User: The target is an Arm DNA-binding domain-containing protein from Muribaculaceae.

Target sequence: MDICTKVALRQRLLESGKITLYFDYYPPIRNPKTNKMQRHEYLGIYLYGNPTNKVQRDFNQAMLEKGELLRCRRQEQVINWKNSVNLPPG

Starting nanobody, numbered sequentially: EVQLQASGGGFVQPGGSLRLSCAASGSTFSNYSMGWFRQAPGKEREFVSAIQDGPPDESYYADSVKGRFTISRDNSKNTVYLQMNSLRAEDTATYYCAPEGVYYDYYYEDYWGQGTQVTVSS

Expert: The structures here are computed, so every effect on binding is a prediction rather than a measurement.

User: The binder's E100, in CDR3, rests against the target's L14 and hydrogen-bonds to S16, including its backbone. Does E100I make it bind better?

Expert: No, predicted binding falls sharply, and no reliable pose emerges. Isoleucine could suit the target's L14, but its side chain cannot hydrogen-bond, which probably costs the hold on S16. The starting design stays as the template.

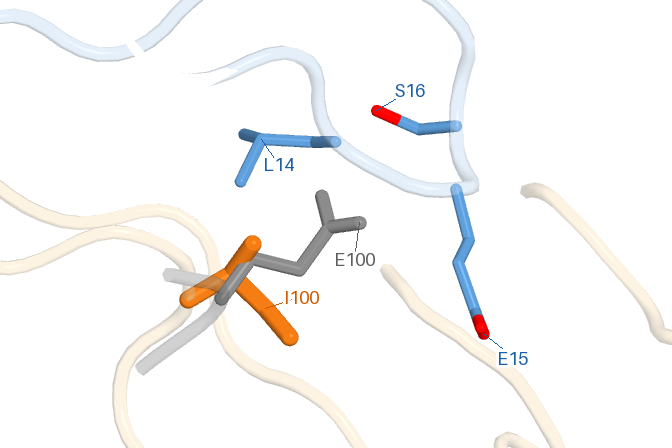
E100I is overlaid on the template's pose near L14, E15 and S16, with the old side chain gray, the new one orange and target residues blue. Throughout, dashed lines are the polar contacts of just the one model drawn; a bond that most other predictions lack is treated as absent in the text.

User: G101 in CDR3 hydrogen-bonds through its backbone to the target's R12 and Y42. Does G101A leave affinity intact?

Expert: Yes, predicted affinity is about the same. Alanine nestles against the target's T20 and Y42, but the backbone bonds disappear, as does the contact between binder Y32 and target L43. The gains and losses seem to cancel, and the template is unchanged.

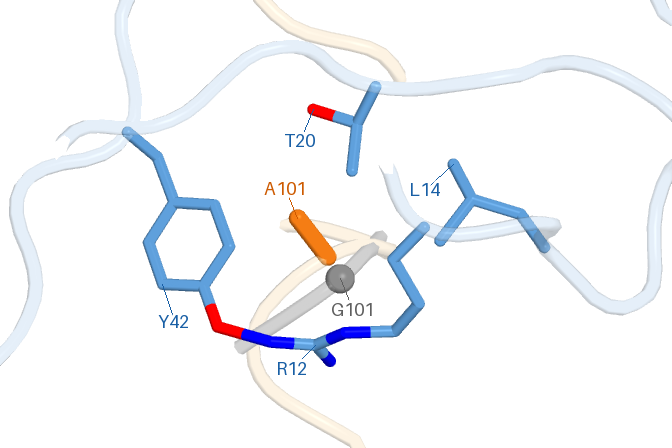
G101A is shown with the target's R12, L14, T20 and Y42.

User: Q52 in CDR2 hydrogen-bonds to the target's K18 and lies against Y46. Would ordering Q52N/E100D, which also shortens the glutamate at target S16, give me a better binder?

Expert: No, a worse one is predicted. The binder adopts a different pose, with N52 only grazing the target's Y46 and D100 forming a salt bridge to the target's K33. Both side chains lose a carbon and may fall short of their old partners, though this pair cannot apportion the blame.

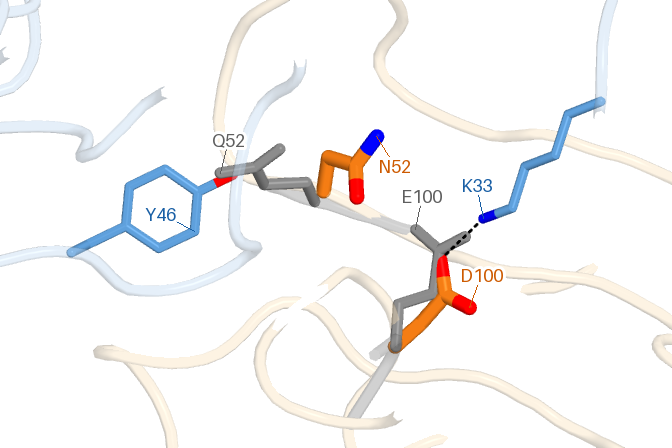
Q52N/E100D is shown near the target's K33 and Y46, with the old binder overlaid on the new pose.

User: Would you keep or drop E100D alone, at the contact with the target's L14 and S16?

Expert: Drop it; predicted binding suffers badly, with no trustworthy pose. Aspartate keeps the charge, so glutamate's reach toward the target's S16 seems to matter too.

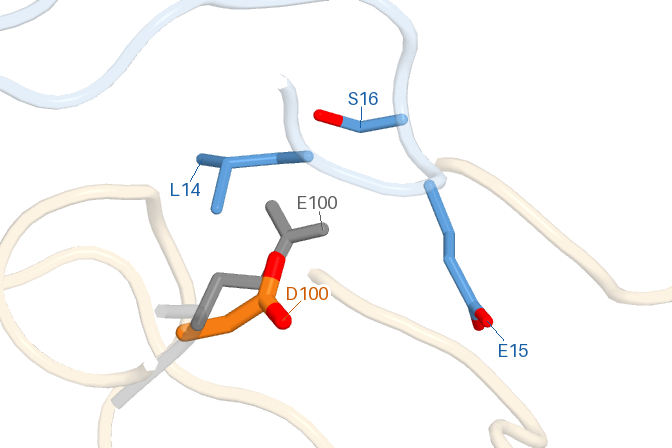
E100D is overlaid on the template's pose beside the target's L14, E15 and S16.

User: S33 in CDR1 sits against the target's Y46 and makes a backbone hydrogen bond to it. Weaker or stronger with S33P?

Expert: Much weaker in the prediction, and the pose is uncertain. Proline has no backbone NH and restricts the loop's shape, either of which could break that bond.

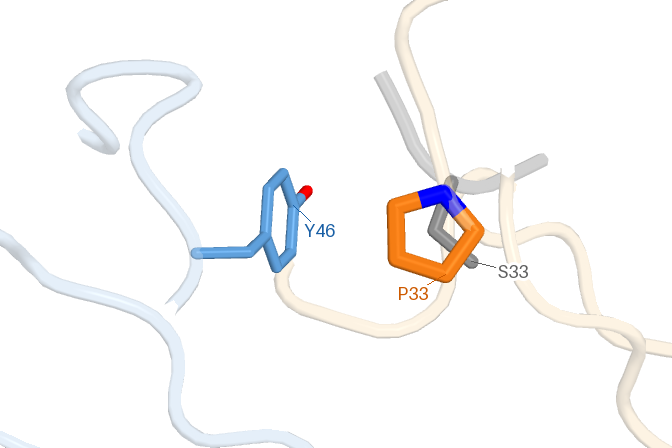
S33P is shown with the target's Y46.

User: Y32, also in CDR1, covers the target's L43 and G44 and hydrogen-bonds to the backbone of Y42. How is binding affected by Y32S?

Expert: Very negatively, by prediction, with no dependable placement. Serine retains a hydroxyl, but probably lacks the length and broad ring needed to span this stretch of the target.

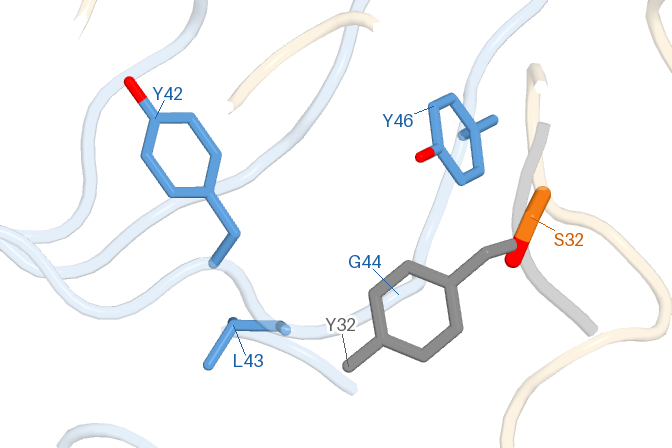
Y32S is shown with the target's Y42, L43, G44 and Y46.

User: Y107 in CDR3 lies along the target's M37, Q38 and R39. Does E100R/Y107F, which also reverses the charge near target S16, improve binding?

Expert: No, it is predicted to bind far worse and has no convincing pose. Arginine cannot accept hydrogen bonds as glutamate does, while phenylalanine removes only a hydroxyl. The first seems more disruptive, but the pair doesn't separate them.

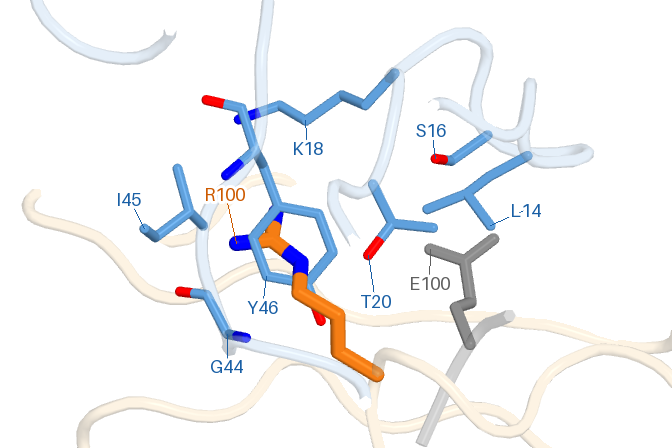
The E100R change is overlaid on the template's pose among the target's L14, S16, K18, T20, G44, I45 and Y46.

User: Does E100R by itself, facing the target's L14 and S16, leave affinity intact?

Expert: No, predicted affinity drops steeply, again without a reliable pose. Arginine alone is enough to do the damage, perhaps by losing the S16 bonds and putting positive charge near the target's K18. The effect of Y107F remains unknown.

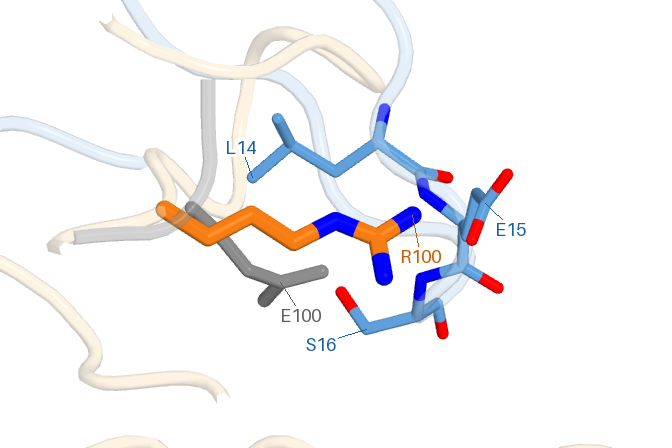
E100R is overlaid on the template's pose next to the target's L14, E15 and S16.

User: Back at S33, with its backbone bond to the target's Y46, would ordering S33T get me a better binder?

Expert: No, the prediction is a worse binder. Threonine still touches the target's Y46, but the backbone bond is gone. Binder Y32 also loses target L43, and binder Q52 loses Y46. The extra methyl probably crowds the site, so serine may be the better fit because it is small and unbranched.

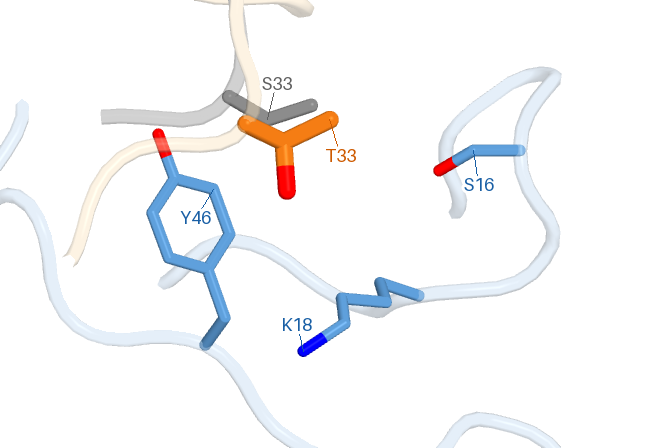
S33T is shown with the target's S16, K18 and Y46.

User: E100P/Y107D replaces the glutamate at the target's S16 and the ring along its M37 to R39. Keep it or drop it?

Expert: Drop it; modelled binding is far poorer, and no pose is credible. Proline removes the carboxylate and constrains CDR3, while aspartate gives up the aromatic surface. Either could be responsible.

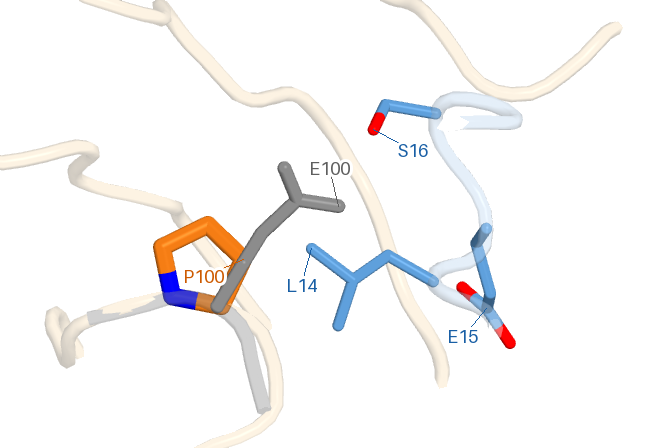
The E100P change is overlaid on the template's pose by the target's L14, E15 and S16.

User: D105 in CDR3 touches and hydrogen-bonds to the target's H40 and Y42. Is the binder weaker or stronger with D105Y?

Expert: It is predicted to be far weaker, with no clear pose. A compact carboxylate can accept hydrogen bonds from both target rings, whereas tyrosine is probably too bulky to take its place.

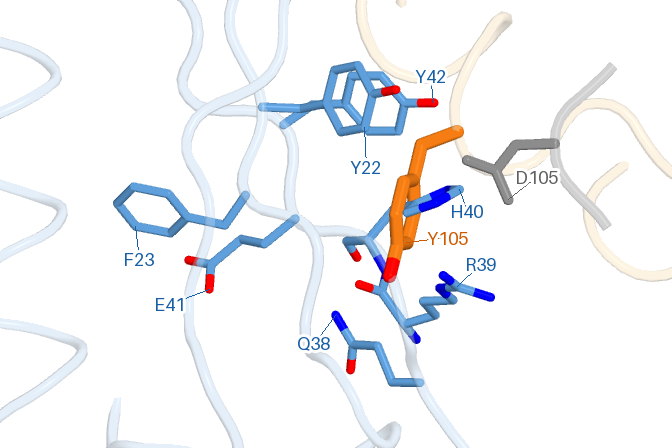
D105Y is overlaid on the template's pose near the target's Y22, F23, Q38, R39, H40, E41 and Y42.

User: How is binding affected by Y107L alone, where the ring meets the target's M37, Q38 and R39?

Expert: The predicted effect is strongly negative, and the pose is in doubt. Leucine is hydrophobic, but a broad, flat ring may lie better along these long target side chains.

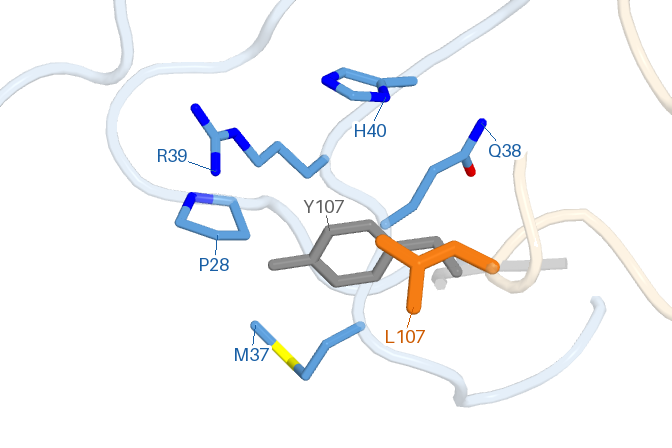
Y107L is shown with the target's P28, M37, Q38, R39 and H40.

User: V102 in CDR3 leans on the target's Y42. Does V102W make it bind better?

Expert: No, computed binding drops heavily, leaving no reliable pose. The binder's Y32, G101, D105 and Y108 also gather around that target tyrosine, so there may be no room for tryptophan.

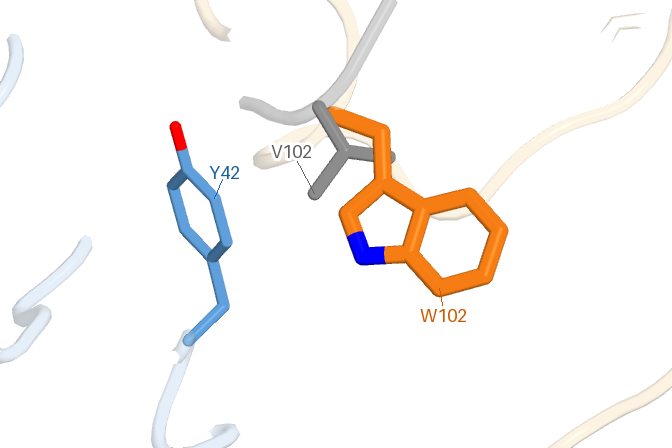
V102W is overlaid on the template's pose at the target's Y42.

User: N31 in CDR1 hydrogen-bonds to the backbone of the target's G44. Does affinity survive N31V?

Expert: No, predicted affinity drops. Valine only brushes the target's G44 and Y46, the pose shifts, and binder Y32 loses target L43. Exposed backbone likely favors a polar partner here.

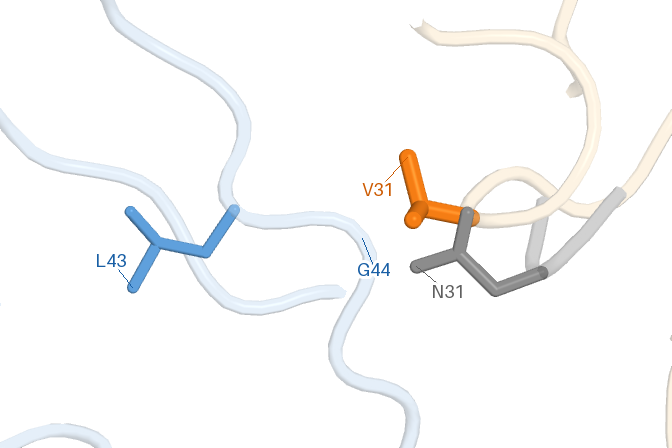
N31V is shown with the target's L43 and G44.

User: Q52 meets the target's K18 and Y46, and G101 bonds to its R12 and Y42. Would ordering Q52L/G101A give me a better binder?

Expert: Yes, a better binder is predicted, and it becomes the template. L52 presses against the target's K18 and Y46, and A101 against T20 and Y42. Binder P56 also picks up target F59, and binder Y104 picks up target E15.

Since G101A alone is neutral, Q52L probably drives the gain, though it is only seen alongside alanine. Lysine's hydrocarbon stem and a tyrosine ring offer a nonpolar surface that may suit leucine better than glutamine.

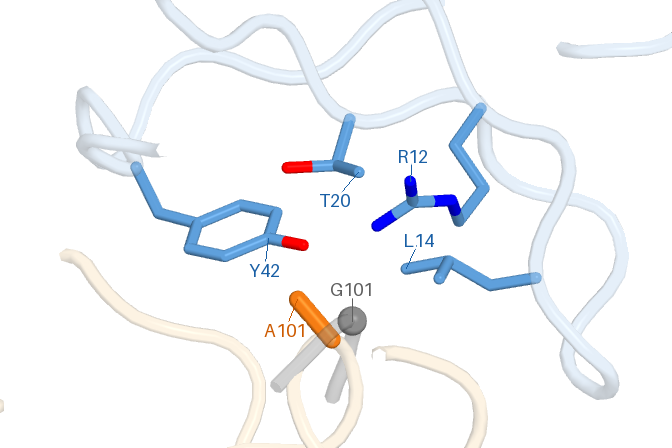
The G101A change is shown with the target's R12, L14, T20 and Y42.

User: In this template, G54 in CDR2 has no lasting contact with the target. Would you keep G54P or drop it?

Expert: Drop it; predicted binding suffers greatly. P54 makes no steady contact either, while binder P55 loses target F59 and binder P56 loses target L47. New contacts from binder Y104 to the target's R12, L14 and E15 do not compensate. Glycine probably allows a turn that positions the two prolines after it.

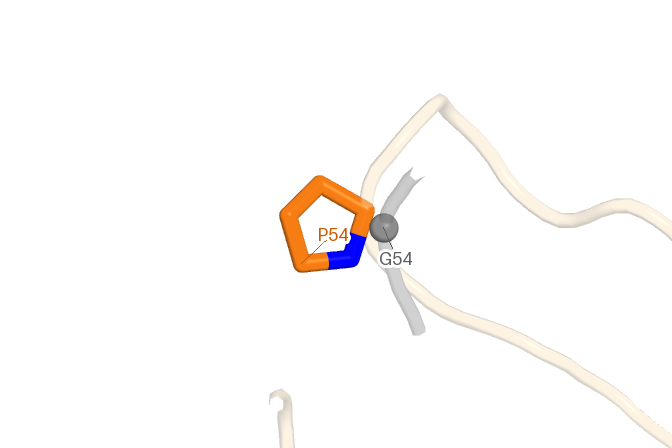
G54P is shown with no target residue close enough to draw.

User: P55 in CDR2 rests on the target's F59. Weaker or stronger with P55L?

Expert: Much weaker, as modelled. Leucine finds no stable contact, binder P56 leaves the target's Y46 and L47, and binder Y32 loses its bond to the target's Y42 backbone. Proline likely shapes the loop as well as supplying a nonpolar surface.

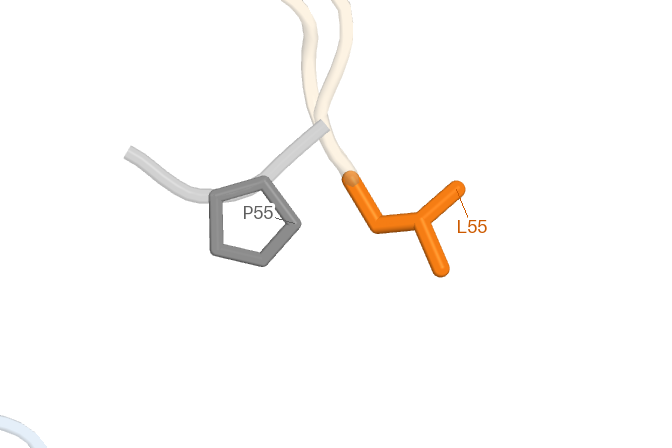
P55L is shown with the old binder overlaid on the new pose and no target residue close enough to draw.

User: Y104 in CDR3 touches and hydrogen-bonds to the target's E15. How is binding affected by Y104H?

Expert: Positively, according to the prediction, so this becomes the template. Histidine only skims the target's R12 and E15, but the binder's A101 and Y103 gain backbone hydrogen bonds to R12, and Y103 settles against E15. The smaller ring may let its neighbors move into better positions.

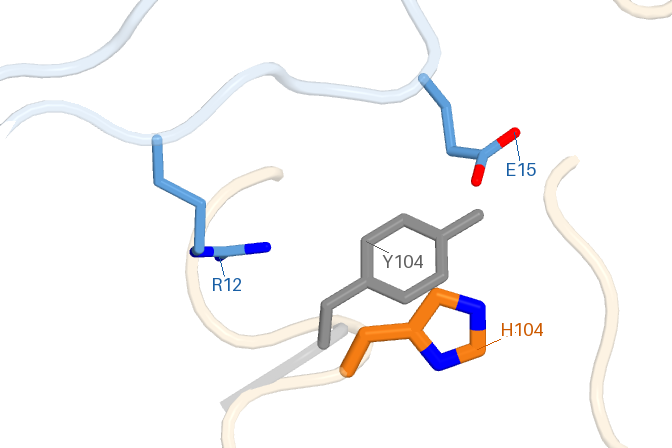
Y104H is shown with the target's R12 and E15.

User: Which design is best overall, and what does this target want from a binder?

Expert: The best carries Q52L/G101A/Y104H. It is predicted to bind far better than the start, and its modelled interface is well defined.

Final sequence: EVQLQASGGGFVQPGGSLRLSCAASGSTFSNYSMGWFRQAPGKEREFVSAILDGPPDESYYADSVKGRFTISRDNSKNTVYLQMNSLRAEDTATYYCAPEAVYHDYYYEDYWGQGTQVTVSS

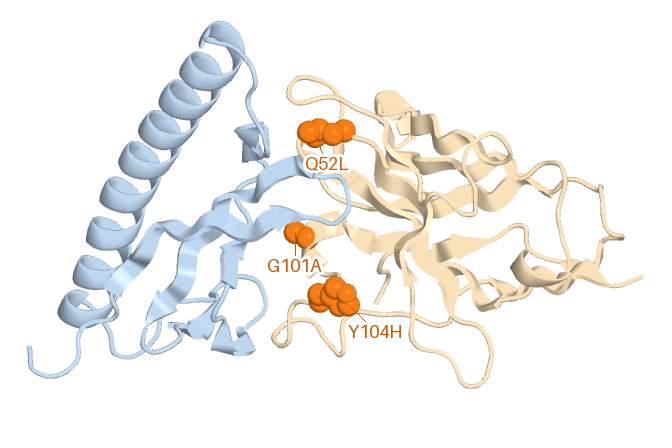
The whole final complex is shown with the target pale blue, the binder pale orange and the changed side chains as orange spheres.

In CDR3, the predictions favor glutamate at 100, which bonds to the target's S16 and, in the final design, forms a salt bridge with K18. They favor aspartate at 105 for the target's H40 and Y42, and tyrosine at 107 along R39 and H40. Small residues suit 101 and 102 beside the target's Y42, and histidine at 104 appears to help the neighboring backbone reach target R12.

In CDR1, they favor asparagine over valine at 31, tyrosine at 32 across the target's L43 and G44, and serine at 33 against Y46. In CDR2, they favor leucine at 52 on the target's K18 and Y46, followed by G54, P55 and P56, which bring the loop onto target L47 and F59.

They argue against shortening, neutralizing or reversing the charge of binder E100, adding bulk at 33, 102 or 105, and removing the rings at 32 or 107. They also disfavor proline at 33 or 54, and leucine in place of the proline at 55.